Q: The target is a helix-turn-helix domain-containing protein, with this sequence: MEPEIIHIPELAKLLGRSESSIRSARQAGAYWLPPYFKQGSRICWRLSTVRRFLQECEEGRHTPARPGRKRQPLPTLARAS

The starting design is a 75-residue minibinder: SREERAIRSLDRLFNEMAEAEASPAEIRRRIEEFLERSGVLTLRIARDISIFIDEQESPALEGFIEEVIRRARAQ

Co-folded model of the target and the binder:
Amino acid sequence: MEPEIIHIPELAKLLGRSESSIRSARQAGAYWLPPYFKQGSRICWRLSTVRRFLQECEEGRHTPARPGRKRQPLPTLARAS
Amino acid sequence: SREERAIRSLDRLFNEMAEAEASPAEIRRRIEEFLERSGVLTLRIARDISIFIDEQESPALEGFIEEVIRRARAQ
């Protein structure tokens, strides 16, 4: 059985990171953290969103900005949503 | 190490409290109990506590963050 919603322990395993680093990344808005939502105070991810995010990372997306380099053109406006 | 073990125990506590949607008072009580039992309060542990409390978005816990940081610095 595969859950639709996952939380910090599950995401840490999927990303190969510590739970502490997941919490820090959320607070800091780290580029490598998939988009989350809250149910009450509980931090949640849709598993499908995480999987899509990881595929985008493999394709070279979601990298830190580099000063003085060409900007990636698929920024916030590319999603039209 | 003793700190690493404490951090892992603290992560479990955070997850338990998040899953239970513990009240601010329960969060404070459980973290205080953890600190007394473990006897370990490094700046790293204080930072992890502060980040967890920030996730709760609870004004009732703001003073607690400051207190925990002060204790860690007074080591």

A: Every structure and every effect on binding described here is computed by a prediction model, not measured in a laboratory.

Q: Is the binder with Ala25→Glu predicted to be weaker or stronger?

A: Neither, so the starting design remains the parent, the best design so far and the base for further edits. Position 25, in the binder's second helix, makes no lasting contact with the target as alanine or glutamate. A hydrogen bond appears elsewhere, between binder Arg47 and target Ser24, without evident benefit.

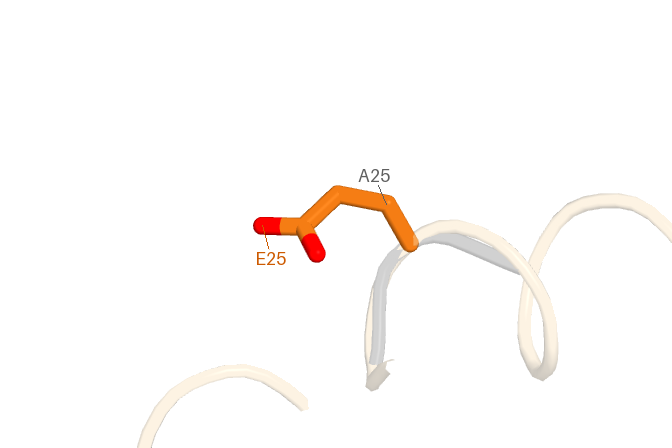
Ala25→Glu is shown with the old binder laid onto the new pose and no target residue near enough to draw; close-ups show old side chains in gray, new ones in orange and target residues in blue. In every panel, a dashed line is a polar contact in that particular model; the text follows the consensus of the predictions, so the two can differ.

Q: In which direction does Glu57→Asp push binding?

A: Sharply downward, in the prediction. Glu57, in a binder loop, forms a salt bridge with target Lys38, and with aspartate the binder cannot be placed reliably. The charge is unchanged, so the likely trouble is reach: aspartate is one carbon shorter.

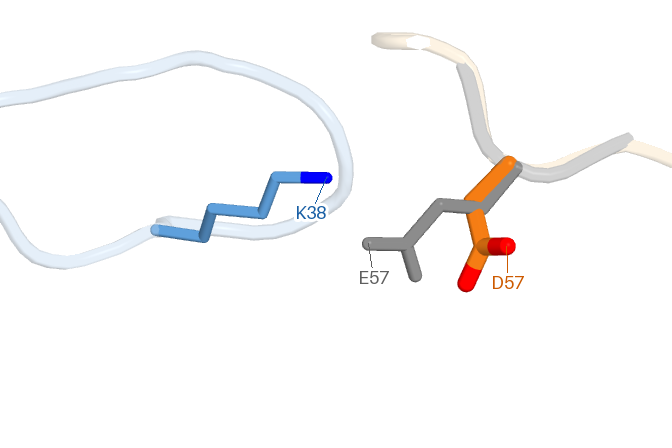
Glu57→Asp is shown with target Lys38, the variant laid onto the parent's pose.

Q: What would you expect Asp11→Val to do to the strength of binding?

A: Probably weaken it greatly. Asp11, in the binder's first helix, rests against target Glu19, so removing its negative charge might seem helpful. Yet valine leaves the binding arrangement uncertain. The site may need a polar group, or the branched valine may suit the helix poorly.

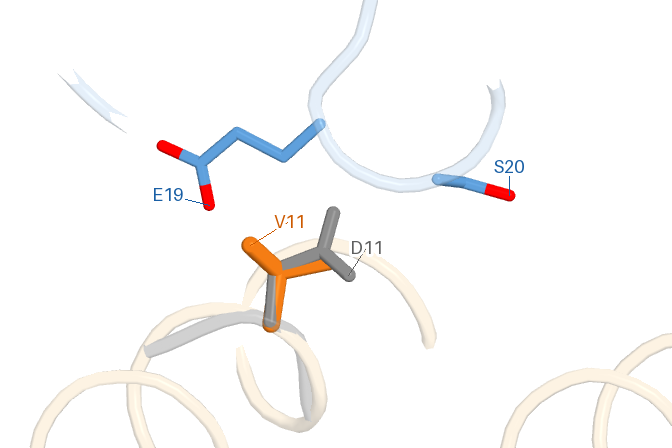
Asp11→Val is overlaid on the parent's pose beside target Glu19 and Ser20.

Q: Does the Phe14→Gln variant lose or gain affinity relative to the parent?

A: It loses a great deal of predicted affinity. Phe14, in the binder's first helix, lies against target Arg23, and no dependable complex emerges with glutamine. An aromatic ring offers arginine a broad, flat surface, which a flexible amide probably cannot replace.

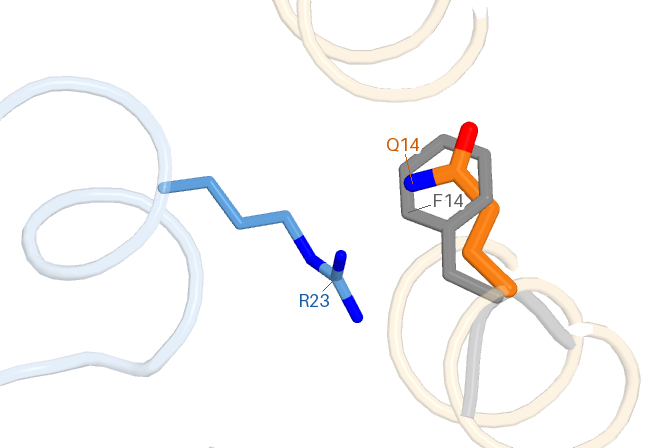
Phe14→Gln is overlaid on the parent's pose beside target Arg23.

Q: Weaker or stronger: the binder with Asp54→Gly?

A: Much weaker, as modelled. Asp54, in the binder's third helix, makes a salt bridge with target Arg26, while the variant has no clear placement. Glycine removes the charge and tends to loosen helices, and either could matter.

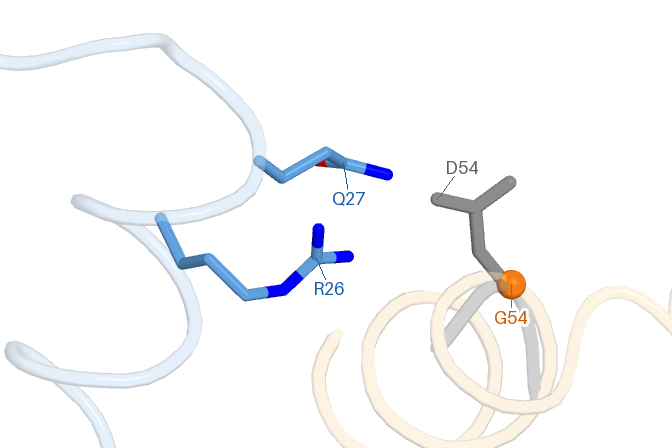
Asp54→Gly is overlaid on the parent's pose near target Arg26 and Gln27.

Q: Which way does Gln56→Leu push binding?

A: Upward, by prediction, and this variant becomes the parent. Gln56, in the binder's third helix, hydrogen-bonds to target Ser41, whereas leucine only grazes it. The hydrogen bond from binder Asp48 to target Ser20 also disappears. The contacts do not explain the gain, though leucine's preference for helices might steady this segment.

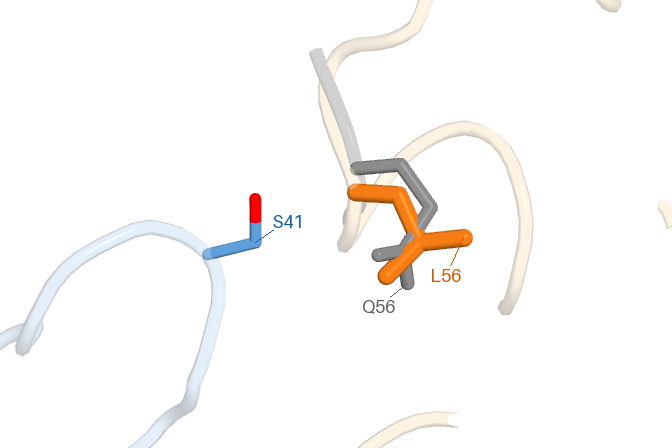
Gln56→Leu is shown beside target Ser41.

Q: What would you expect from Ala18→Val, Asp54→Ser and Leu56→Gln together?

A: Probably much weaker binding. In the binder's first helix, Val18 presses on target Arg42, which alanine only brushed, but binder Glu19 stops packing there. Ser54 loses aspartate's salt bridge to target Arg26 and hydrogen bond to target Gln27, although binder Glu55 now pairs with that arginine. Binder Gln56 and Asp48 regain their hydrogen bonds to target Ser41 and Ser20, respectively. Losing the acid and reversing a favorable edit are plausible causes, but their shares cannot be separated.

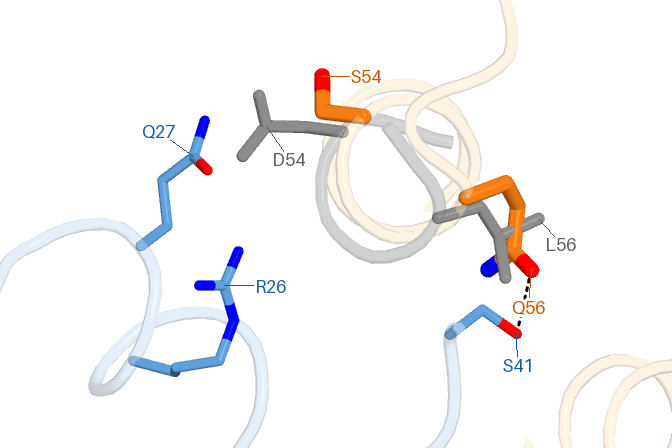
Asp54→Ser and Leu56→Gln are shown with target Arg26, Gln27 and Ser41.

Q: Does the variant with Ile7→Val, Glu21→Met and Glu55→Met lose or gain affinity?

A: It is predicted to lose heavily, and its position on the target becomes unclear. Binder Ile7, in the first helix, and Glu21, in a loop, only skim target Ser20 and Gln39, respectively. Glu55, in the third helix, does more: it forms a salt bridge with target Arg23, makes a backbone hydrogen bond with target Lys38 and leans on target Ile43. Losing its charge is the leading suspect, though the edit is not isolated.

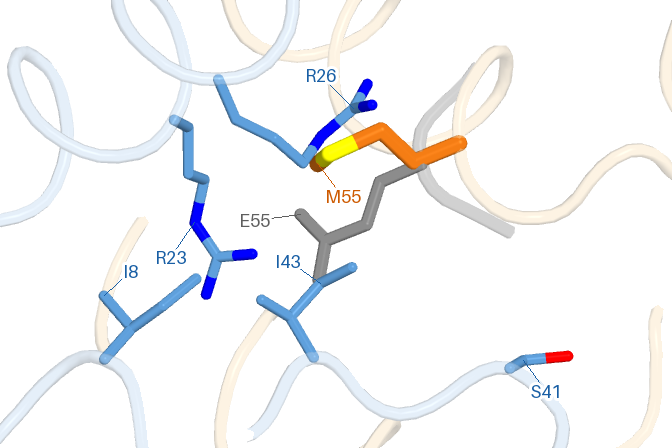
Glu55→Met is overlaid on the parent's pose among target Ile8, Arg23, Arg26, Ser41 and Ile43.

Q: Is the binder with Val40→Ile weaker or stronger?

A: Far weaker, according to the prediction. Neither side chain at this binder loop position keeps contact with the target, so the contacts offer no explanation. The extra bulk might disturb the binder's own fold.

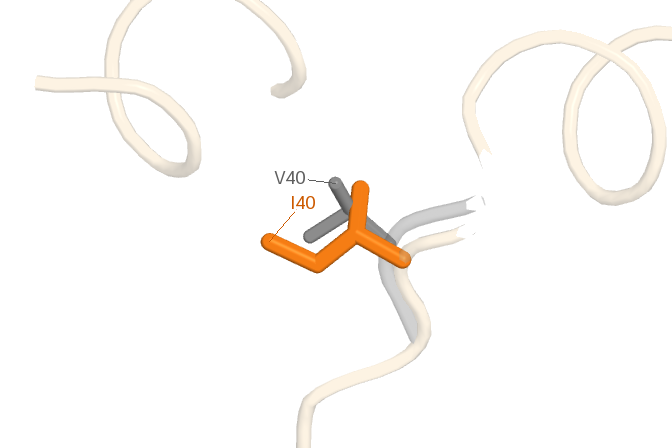
Val40→Ile is shown with the old binder laid onto the new pose and no target residue within drawing range.

Q: In which direction does Asp48→Asn move binding?

A: Upward, as computed, and the edit joins Leu56 in the parent. Both side chains, in the binder's third helix, make only glancing contact with target Ser20. Elsewhere, binder Asp11 gains a salt bridge with target Arg23. Swapping an acid for a similarly sized neutral amide may let the interface settle differently, which would make the benefit indirect.

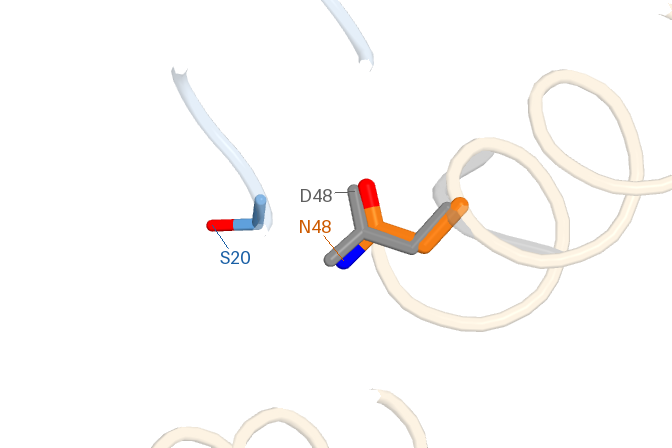
Asp48→Asn is shown beside target Ser20.

Q: What, if anything, would you expect Ala74→Ser to do to binding?

A: Probably nothing, and the parent keeps alanine. This position in the binder's fourth helix has no persistent target contact before or after, so a small added hydroxyl seems tolerable.

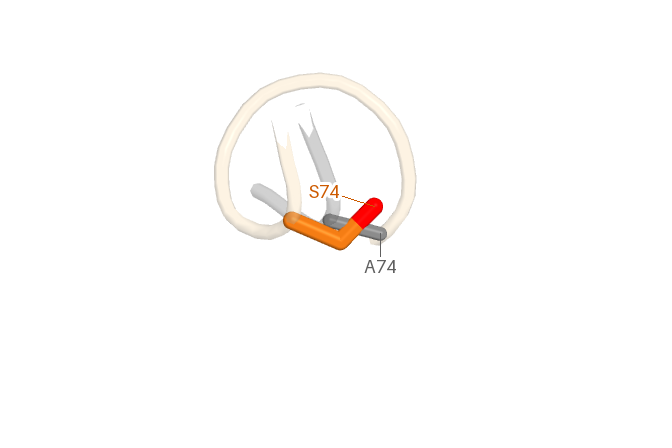
Ala74→Ser is shown with no target residue close enough to draw.

Q: Does the Ile51→Gln variant lose or gain affinity against the parent?

A: It loses substantially in modelled affinity. Ile51, in the binder's third helix, nestles against target Arg23, Ser24 and Gln27, while glutamine keeps only the packing with Ser24. Those target residues are polar, but their carbon atoms apparently make a patch that suits a branched, hydrophobic side chain.

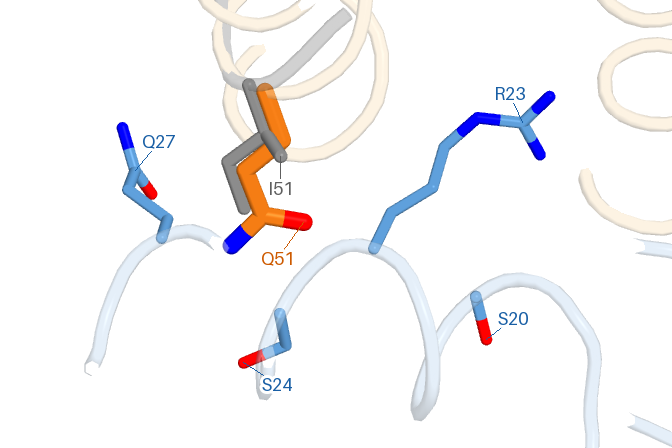
Ile51→Gln is shown with target Ser20, Arg23, Ser24 and Gln27.

Q: Weaker or stronger: the binder with Gly63→Arg, Ile65→Ala and Arg73→Leu?

A: Stronger, in the prediction, and all three edits pass into the parent. They lie in the binder's fourth helix, without sustained target contact before or after. Elsewhere, binder Glu19 gains a salt bridge with target Arg42, and binder Asp54 now rests against target Gln27. Replacing glycine could firm up the helix, but no single edit can be credited.

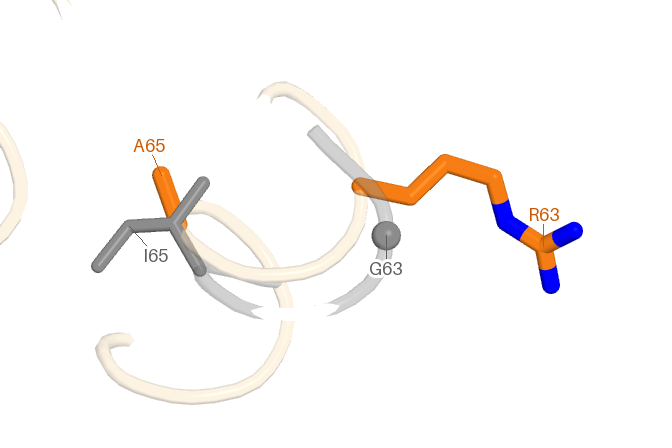
Gly63→Arg and Ile65→Ala are shown with no target residue near enough to include.

Q: In which direction do Asp11→Arg, Glu19→Lys and Glu55→Leu push binding?

A: Steeply downward, by prediction, with no trustworthy arrangement of the complex. In the parent, binder Asp11 and Glu55 both pair with target Arg23, and binder Glu19 pairs with target Arg42. Asp11 also touches target Ser20 and hydrogen-bonds to its backbone. Putting positive or hydrophobic side chains opposite these arginines probably removes attraction and adds repulsion, though each edit's part is unknown.

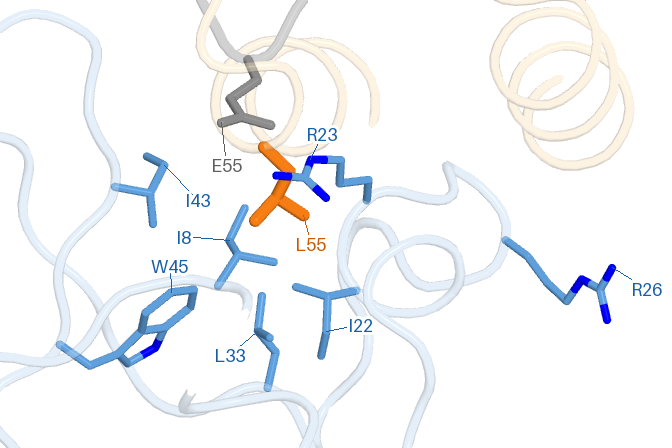
Glu55→Leu is shown among target Ile8, Ile22, Arg23, Arg26, Leu33, Ile43 and Trp45.

Q: What would you expect Phe52→Gln to do to binding strength?

A: Probably weaken it severely. Phe52, in the binder's third helix, only brushes target Arg23, yet the glutamine variant cannot be positioned with confidence. So light a contact hardly accounts for the loss; the ring may instead support the binder's fold.

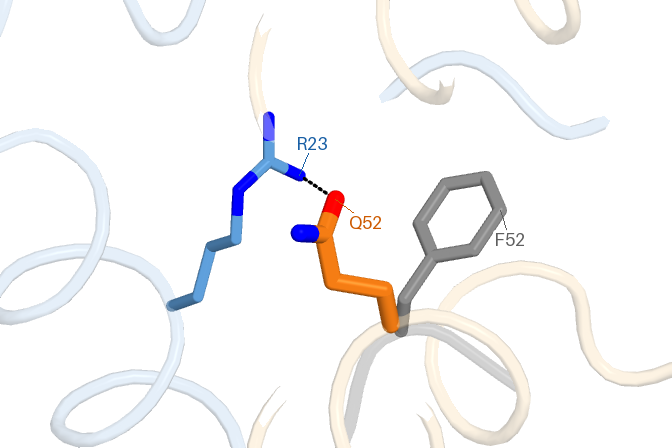
Phe52→Gln is shown beside target Arg23.

Q: Does the variant with Ala18→Asp, Ile51→Leu and Asp54→Gln lose or gain affinity?

A: Its predicted affinity falls a long way. Where binder Ala18 just reaches target Ser41 and Arg42, aspartate packs against Arg42 and forms a salt bridge with it. Leu51 keeps isoleucine's partners. Gln54 hydrogen-bonds to target Gln27 but gives up the salt bridge to target Arg26. Binder Asp11 also loses its packing and hydrogen bond with target Ser20, and binder Glu19 its packing with target Arg42. The new contacts seem unable to offset these combined losses.

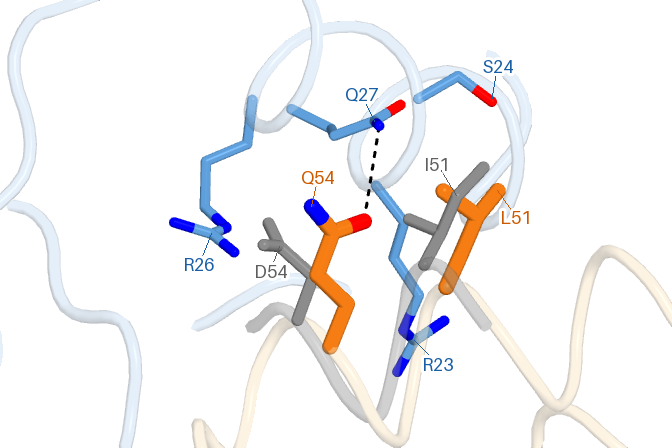
Ile51→Leu and Asp54→Gln are shown with target Arg23, Ser24, Arg26 and Gln27.

Q: Is the binder with Arg12→Glu, Asp54→Ser and Leu56→Gln weaker or stronger?

A: Much weaker, as computed. Position 12, in the binder's first helix, has no stable target contact with either charge. Ser54 only skims target Arg26 and Gln27, losing aspartate's salt bridge and packing. Gln56 hydrogen-bonds to target Ser41, where leucine lightly touches it and target Lys38. The result fits a need for Asp54 and a preference for Leu56, without isolating either.

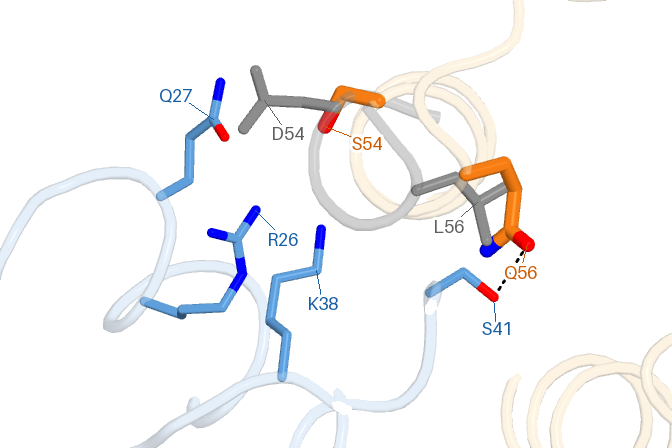
Asp54→Ser and Leu56→Gln are shown with target Arg26, Gln27, Lys38 and Ser41.

Q: Which design is best overall?

A: The one carrying Asp48→Asn, Gln56→Leu, Gly63→Arg, Ile65→Ala and Arg73→Leu. It is predicted to bind far better than the starting design, and its interface is modelled with confidence.

Its sequence is: SREERAIRSLDRLFNEMAEAEASPAEIRRRIEEFLERSGVLTLRIARNISIFIDELESPALERFAEEVIRRALAQ

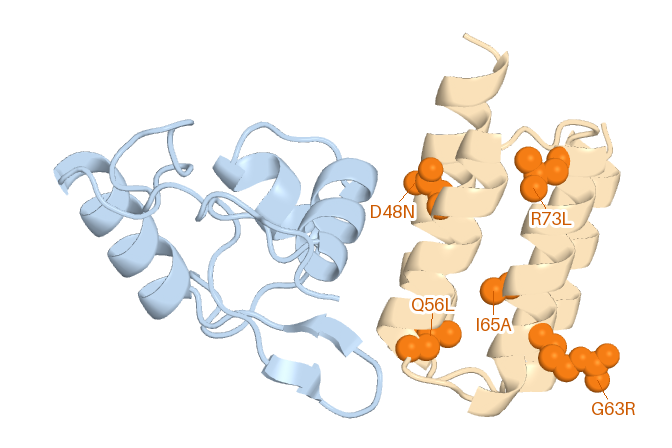
The whole final complex is shown with the target in pale blue, the binder in pale orange and side chains that differ from the start as orange spheres.

Q: What does this target want from a binder?

A: The predictions favor acidic side chains placed to meet the target's positive ones. Binder Asp11 and Glu55 pair with target Arg23, binder Asp54 with target Arg26, binder Glu57 with target Lys38, and binder Glu19 with target Arg42. Single edits support keeping Asp11, Asp54 and Glu57, where length appears to matter as well as charge. The case for binder Glu19 and Glu55 rests on contacts and combined edits.

They also favor close packing around target Arg23, with an aromatic ring at binder position 14 and hydrophobic isoleucine at 51. Binder Asn15, never edited, adds hydrogen bonds to target Glu19 and Arg23 and lies against target Pro9.

The predicted gains come from the margins of the interface and beyond: leucine at binder position 56, asparagine at 48, and the fourth-helix edits at 63, 65 and 73 as a group. The predictions argue against removing or reversing the paired charges, putting polar glutamine in place of binder Phe14, Ile51 or Phe52, and enlarging binder Val40 to isoleucine. They favor preserving the salt bridges and hydrophobic packing over trading them for extra hydrogen bonds.